# Mutating an antibody Fv against a dinitrogenase iron-molybdenum cofactor protein

Target, the dinitrogenase iron-molybdenum cofactor protein from Anaerotignum (possibly one domain): MKIAIAVEQKTVSAHFGKCPEFLIADIKGGKLIQSETLLIPKHSPGSVPELLHSKKIQRILCGGMGTTAAAFFHTYGIQVITGVTGDVNQALNAFMNGTLLANGPSFCTPGSKGC

Starting Fv: VH: QVQLVQSGAEVKKPGSSVKVSCKASGGVFAVYPYGWVRQAPGQGLEWVGSVFPLLGKINYARKFQGRVTITADKSSNIAYMELTSLRFEDTAVYYCARGHLIGDDGDDEDLRFFVDVWGQGTTVTVSS VL: QSALTQPPSASGSPGQSVTISCTGTYNDVDYGDYVSWYQQHAGKVPKLMIFEASKRPSGVPDRFSGSKSGNTASLTVSGLQAEDEADYYCSSSEAGRLDVVFGGGTKLTVL

Folding the sequences together gives this model.
Amino acid sequence: MKIAIAVEQKTVSAHFGKCPEFLIADIKGGKLIQSETLLIPKHSPGSVPELLHSKKIQRILCGGMGTTAAAFFHTYGIQVITGVTGDVNQALNAFMNGTLLANGPSFCTPGSKGC
Amino acid sequence: QVQLVQSGAEVKKPGSSVKVSCKASGGVFAVYPYGWVRQAPGQGLEWVGSVFPLLGKINYARKFQGRVTITADKSSNIAYMELTSLRFEDTAVYYCARGHLIGDDGDDEDLRFFVDVWGQGTTVTVSS
Amino acid sequence: QSALTQPPSASGSPGQSVTISCTGTYNDVDYGDYVSWYQQHAGKVPKLMIFEASKRPSGVPDRFSGSKSGNTASLTVSGLQAEDEADYYCSSSEAGRLDVVFGGGTKLTVL
């Protein structure tokens, strides 16, 4: 299973739409096989969902995401997991162990701040 | 390779309707907006309206509001434009157009697009 | 609805440069950043020449350039060639409307 985690300053990004970095993790049998960092200096509509789809990513973890971005991911068949906070490595370990907790509703109203 | 293939030419009487189809191939159909542009003989390009299947959003140019219906069928990858109550001045080539999105990933209030792929055009002639 | 104004015609001799203007009216302060230019030869489908004011798609010669200043976008065709004779349209869209507005078109004649 390949997953992506939105990253900002070594923590899970609260805002998918402008996050500068993604951690790509290849996971087999609950173990990390390899990881890579993708730097995304500029977002455009649908560009990250399309890129992650081309890399065969199955799930995206972030703190918050706009409903438009979520629609792109759903159309590409990528599961969106929102409400994830804290250290990126802790979130990755929690995902692999099946202990990941995602808090509260996490899709933003279009145009709102503070996802 | 992305292609837009439109239905064939139509000859219609005033007061009737026409429905033009646009089959999209190459890429994921639903993630692009599809627009309709017409061009009357010797005239410029005129925007008719659009559909964005991803969001279910539809917009019609004011001139066509009430006479045009634009739809998309995700299962067949076909966009449609239907124009009713046809007049002689509706005689034109009707282009299907696929948009390239510009703006932020997470904020649909900033979404814009420009046409990057054109269909071959469908000639609609309105004559008695 | 926003409007885009172009001169109806422009002309130049082979080897010269011609600039076609596209002036936006009222309601979109970012209009100039998102102007596209289309070339259309008689009887042909329009072709994208410039997008986002100044960017060229792959395969478009660098003698086609776009710029903006205030409410006016410009297409400059340098080193004019006979095949540049065509109609040229500017276009833009307003944020969040998912629509496109075209200018009236400029017929470029190569003398």

Binder residues are labelled heavy or light and numbered sequentially along each chain; unlabelled residues belong to the target. All structures and binding effects were computed, not measured, and may be mistaken.

At the starting site, heavy Val28 and Val31 (CDR-H1) and heavy Leu54 and Leu55 (CDR-H2) covered a largely nonpolar helical face comprising Thr68, Ala71, Phe72, Thr75 and Tyr76. CDR-H3 reached the target loops around Lys18, Pro45 and Pro110. Each candidate was compared with its parent, the best design so far.

## Heavy p.Val28His, p.Tyr32Phe and p.Leu54Lys

This candidate ranked far worse and could not be placed reliably. In the parent, heavy Val28 lay against Tyr76, heavy Tyr32 grazed Glu50, and heavy Leu54 covered Ala71 and Phe72. Polar histidine and charged lysine may have suited that hydrophobic face poorly.

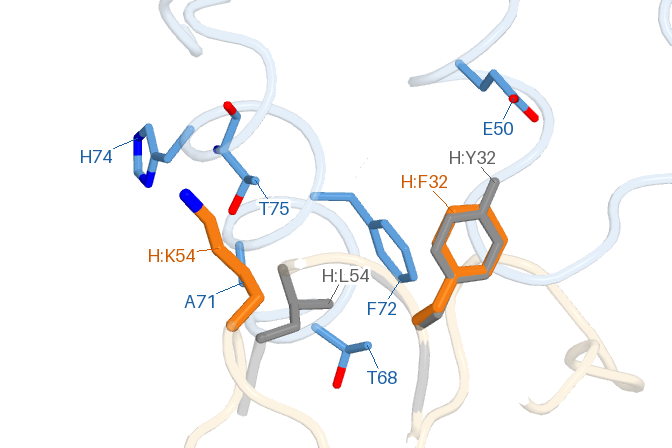
Heavy p.Leu54Lys and p.Tyr32Phe on the parent's pose near Glu50 and Phe72, with old side chains gray, new ones orange and target residues blue. Here and below, any dashes link polar atoms that lie close in one sampled model; the text counts only contacts that most of the models share.

## Heavy p.Leu54Asn and p.Asp104Trp

Predicted binding was much weaker, and the pose uncertain. Asparagine offered less nonpolar surface for Ala71 and Phe72, while tryptophan could not keep aspartate's salt bridge to Lys18. Either could have mattered.

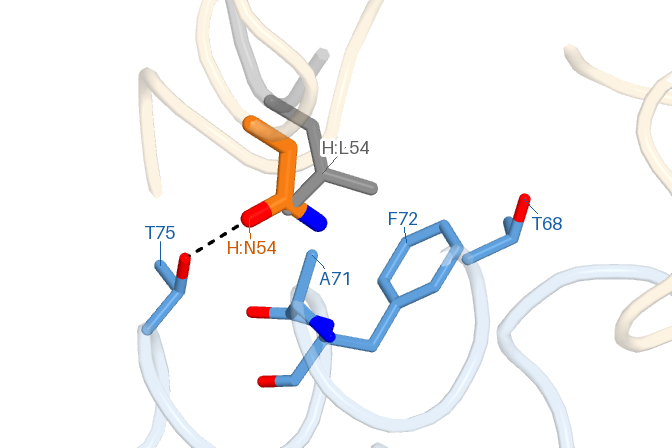
Heavy p.Leu54Asn beside Ala71 and Phe72.

## Heavy p.His100Arg and p.Ile102Leu

These CDR-H3 mutations brought a predicted gain and were carried forward. Histidine had lacked a steady partner, whereas the longer, positive arginine formed a salt bridge with Glu50. Leucine, like isoleucine, only brushed the Pro45 loop. Heavy Tyr32 also gained a hydrogen bond to Glu50, and heavy Phe52 met Phe72. Charge pairing was a plausible cause, though not isolated.

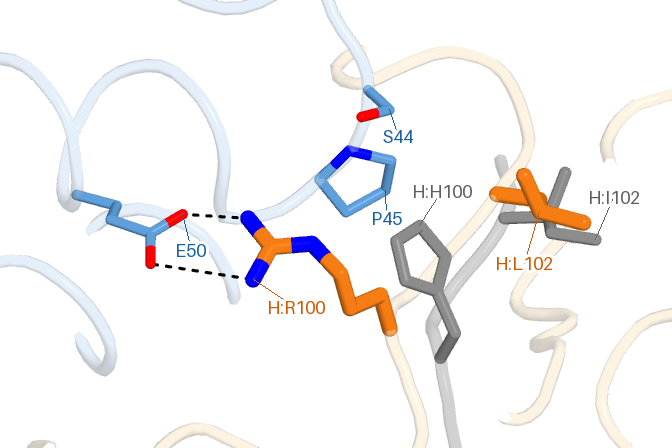
Heavy p.His100Arg and p.Ile102Leu with Ser44, Pro45 and Glu50.

## Heavy p.Asp104Ile and p.Asp108Thr

Predicted binding was essentially unchanged, so the parent stayed. Heavy Asp104 by now only skimmed His43 and Pro45, as did isoleucine. Threonine gave up heavy Asp108's hydrogen bond to Thr68, suggesting that bond was worth little.

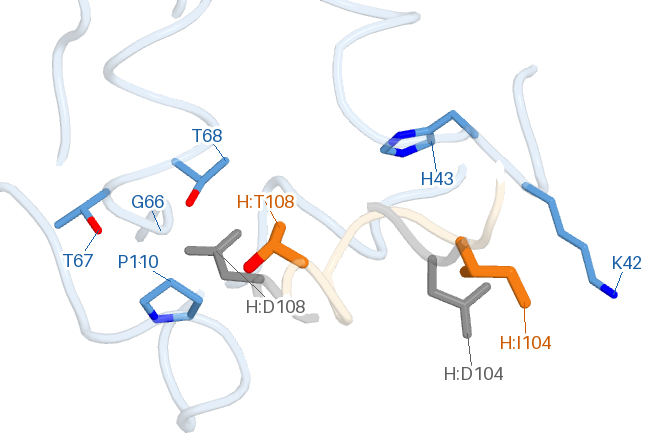
Heavy p.Asp104Ile and p.Asp108Thr near His43, Thr68 and Pro110.

## Heavy p.Asp104Ile and p.Asp105Tyr, light p.Lys55Asn

The candidate ranked better and became the parent. Heavy Asp105 had hydrogen-bonded to His43. The larger, aromatic tyrosine nestled among Phe16, Gly17, Pro45, Thr68, Ala69, Phe72 and Cys115, hydrogen-bonding to the Gly46 backbone while its own backbone paired with Gly114.

Heavy Ile104 settled against Lys113. Light position 55 made no steady contact before or after, but light Glu52 gained a salt bridge to Lys42. Filling a largely nonpolar pocket probably helped, although the three mutations were not separated.

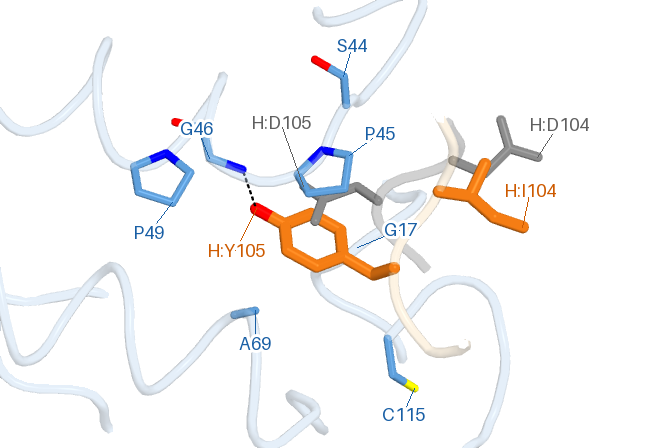
Heavy p.Asp105Tyr and p.Asp104Ile with Pro45, Gly46, Ala69 and Cys115.

## Heavy p.Gly103Asp and p.Tyr105Val

A large predicted loss followed. Where glycine had barely reached the target, aspartate hydrogen-bonded to Ser44, but the pose shifted and valine lay outside the pocket against Lys42. Heavy Ile104's packing and light Glu52's salt bridge vanished. The new bonds apparently could not compensate.

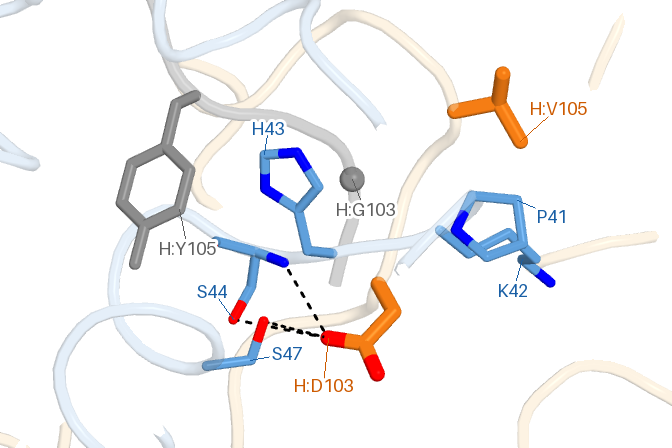
Heavy p.Tyr105Val and p.Gly103Asp near Lys42 and Ser44, with the parent laid onto the new pose.

## Heavy p.Asp108Ala, light p.Leu98Asp

This pair was predicted to bind more tightly, and both mutations were kept. Alanine dropped the hydrogen bond to Thr68, neither residue at light position 98 (CDR-L3) engaged the target steadily, and heavy Leu101 left Phe72. The contacts did not explain the gain.

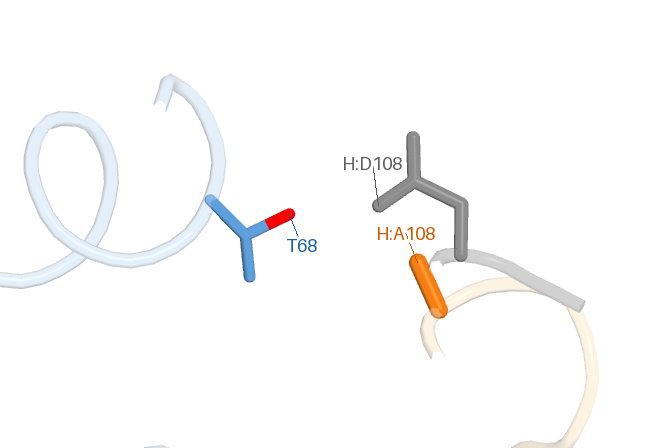
Heavy p.Asp108Ala beside Thr68.

## Heavy p.Leu54His and p.Tyr105Leu

The candidate was predicted to bind far worse, without a dependable pose. Histidine made the partner of Ala71 and Phe72 more polar, and leucine lacked the pocket tyrosine's ring and hydroxyl, so both patches may have suffered.

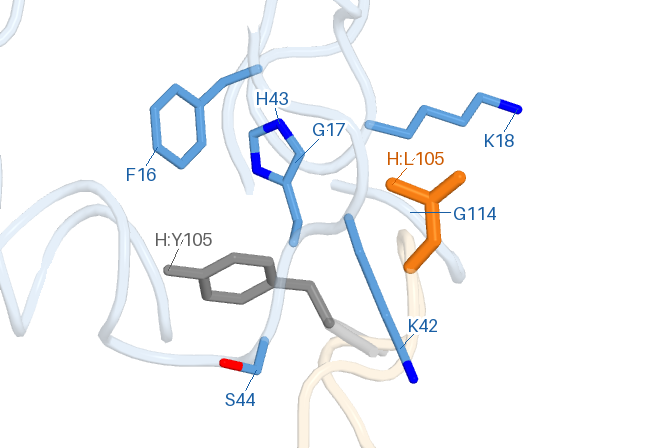
Heavy p.Tyr105Leu on the parent's pose near Phe16, Gly17 and His43.

## Heavy p.Leu102Val and p.Tyr105Phe

These conservative mutations ranked far worse. Valine grazed Pro45 as leucine had. Phenylalanine retained Phe16, Pro45 and Ala69 but lost tyrosine's other packing and its bonds to Gly46 and Gly114. The hydroxyl may have been needed to seat the ring.

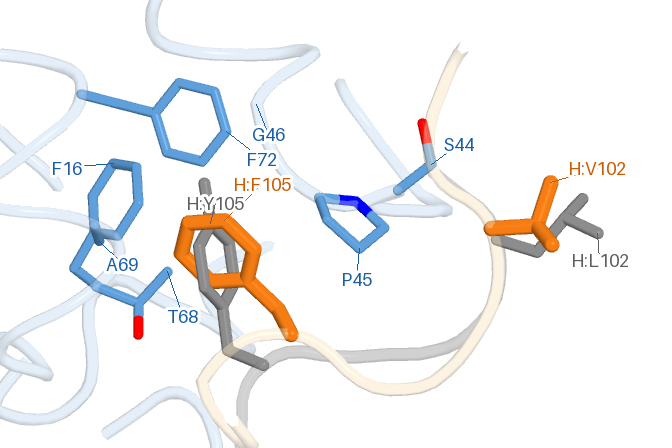
Heavy p.Tyr105Phe and p.Leu102Val with Phe16, Pro45 and Gly46.

## Heavy p.Val31Thr, p.Tyr32Arg and p.Leu54Tyr

The predicted loss was large, and no trustworthy pose emerged. Threonine added polarity where valine had touched Phe72, Thr75 and Tyr76, arginine replaced a hydrogen-bond partner of Glu50, and tyrosine may have crowded Ala71 and Phe72.

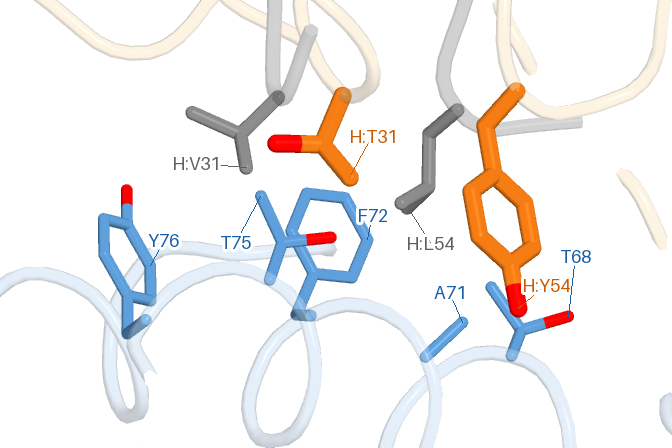
Heavy p.Val31Thr and p.Leu54Tyr near Ala71, Phe72 and Tyr76.

## Heavy p.Tyr32Trp and p.Tyr105Phe

Predicted binding was far weaker. Tryptophan rested against Glu50 without the former hydrogen bond. Phenylalanine touched His43 and Ser44 but no longer Pro45, Gly46 or Phe72. Both positions stayed aromatic yet lost a hydroxyl, suggesting that rings alone were insufficient.

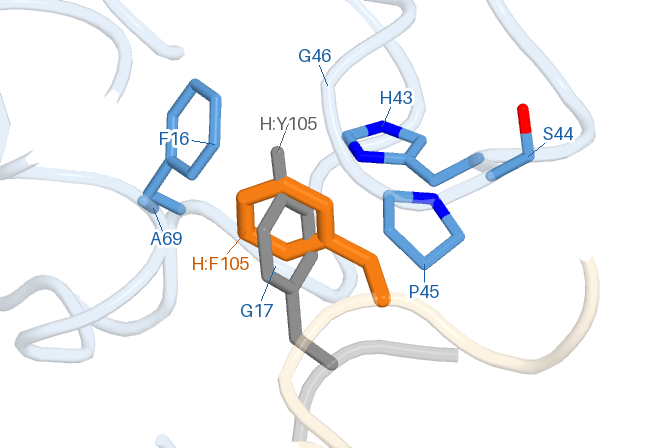
Heavy p.Tyr105Phe among Phe16, His43, Ser44 and Ala69.

## Heavy p.Tyr105Glu, light p.Asp99Thr

This candidate ranked much worse. Glutamate lay along Phe16, Gly17, His43 and Ser44 but missed the helix that tyrosine had reached, perhaps because burying a charge was costly. Light position 99 had no lasting contact in either form.

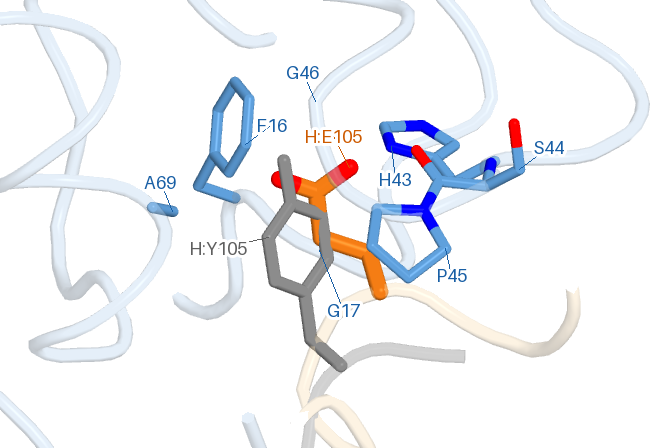
Heavy p.Tyr105Glu near Phe16, Gly17 and His43.

## Heavy p.Leu102Ile and p.Tyr105Thr

The pair was predicted to bind much more weakly. Isoleucine remained marginal beside Pro45, while threonine kept none of tyrosine's contacts and was probably too short to span the pocket. Heavy Ile104 moved from Lys113 to Pro45.

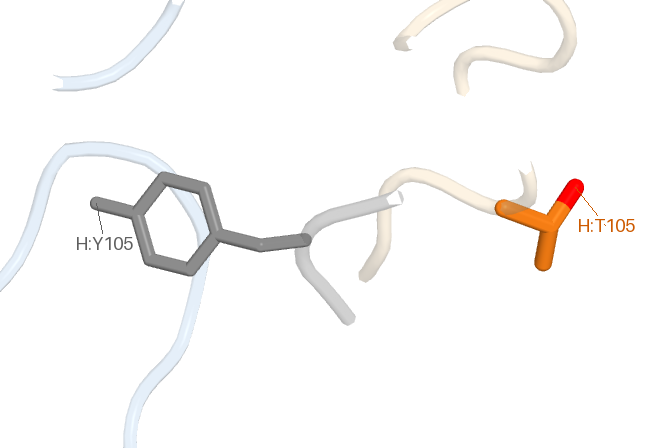
Heavy p.Tyr105Thr, with the parent laid onto the new pose and no target residue close enough to draw.

## Heavy p.Gly103Asp and p.Gly106Tyr

Replacing these CDR-H3 glycines produced a large predicted loss. Both had only skirted the target, and neither replacement gained a firm contact. The pose moved, and heavy Tyr105 lost Phe16 and Pro45. Glycine's small size or backbone freedom may have let the loop fit.

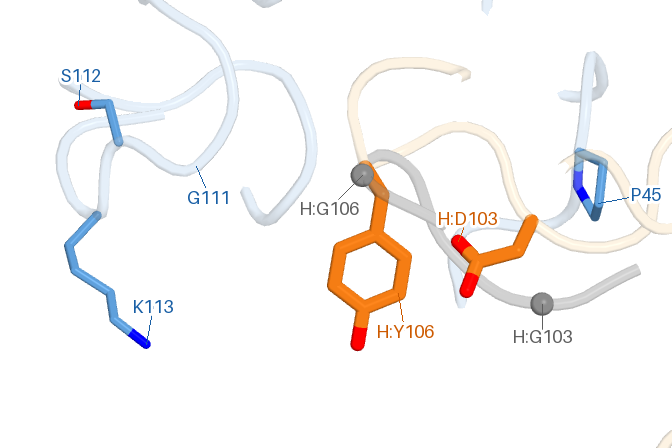
Heavy p.Gly106Tyr and p.Gly103Asp near Pro45 and Lys113.

## Heavy p.Tyr105Asp and p.Asp107Ser

The candidate ranked far worse. The restored aspartate merely brushed Gly17 and His43, and serine forfeited heavy Asp107's salt bridge to Lys113. Lost pocket packing and lost charge pairing could both have contributed.

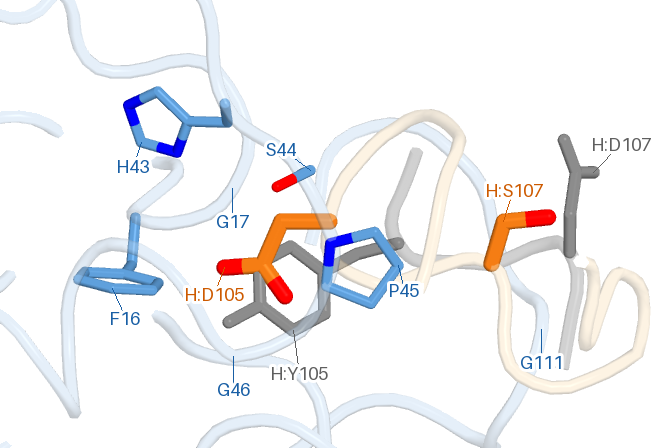
Heavy p.Tyr105Asp and p.Asp107Ser with Gly17, His43 and Gly111.

## Heavy p.Ala30Ile and p.Ile104Ala

Predicted binding held about level, and the parent was retained. Isoleucine in CDR-H1 packed against Thr75, which alanine had hardly reached. Meanwhile heavy position 104 lost Lys113, and heavy Tyr105 lost Gly114 and Cys115. These effects may have cancelled, or each been small.

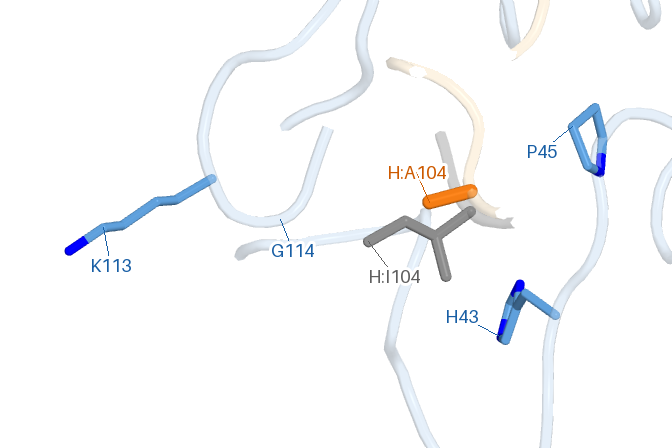
Heavy p.Ile104Ala near Pro45, Lys113 and Gly114.

## The final design

The best design carried heavy p.His100Arg, p.Ile102Leu, p.Asp104Ile, p.Asp105Tyr and p.Asp108Ala, with light p.Lys55Asn and p.Leu98Asp. It ranked far better than the start, and its interface was modelled with confidence.

Final Fv: VH: QVQLVQSGAEVKKPGSSVKVSCKASGGVFAVYPYGWVRQAPGQGLEWVGSVFPLLGKINYARKFQGRVTITADKSSNIAYMELTSLRFEDTAVYYCARGRLLGIYGDAEDLRFFVDVWGQGTTVTVSS VL: QSALTQPPSASGSPGQSVTISCTGTYNDVDYGDYVSWYQQHAGKVPKLMIFEASNRPSGVPDRFSGSKSGNTASLTVSGLQAEDEADYYCSSSEAGRDDVVFGGGTKLTVL

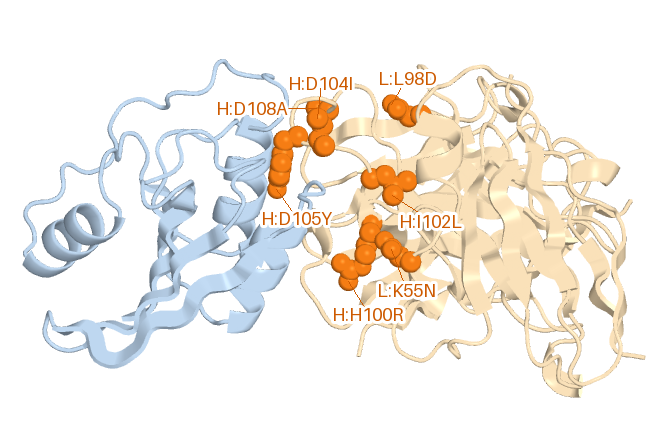
The final complex, with the target pale blue, the binder pale orange and mutated side chains as orange spheres.

## What this target wanted

The predictions favored tyrosine at heavy 105, its ring bridging the target's loops and helix and its hydroxyl reaching Gly46. Every candidate replacing it ranked far worse, even with phenylalanine, though each carried another mutation. The favored loop also kept glycines at heavy 103 and 106, and heavy Leu101 against Pro45.

Around that pocket, the predictions favored complementary polar groups: heavy Arg100 and heavy Tyr32 for Glu50, heavy Asp107 for Lys113, and light Glu52 for Lys42. The helical face was matched by nonpolar heavy Val28, Val31, Phe52 and Leu54, while heavy 30, 104 and 108 appeared more tolerant.

Judging from these combined mutations, the changes to avoid were removing the pocket tyrosine, enlarging its nearby glycines, and putting polar, charged or bulkier side chains at heavy 54.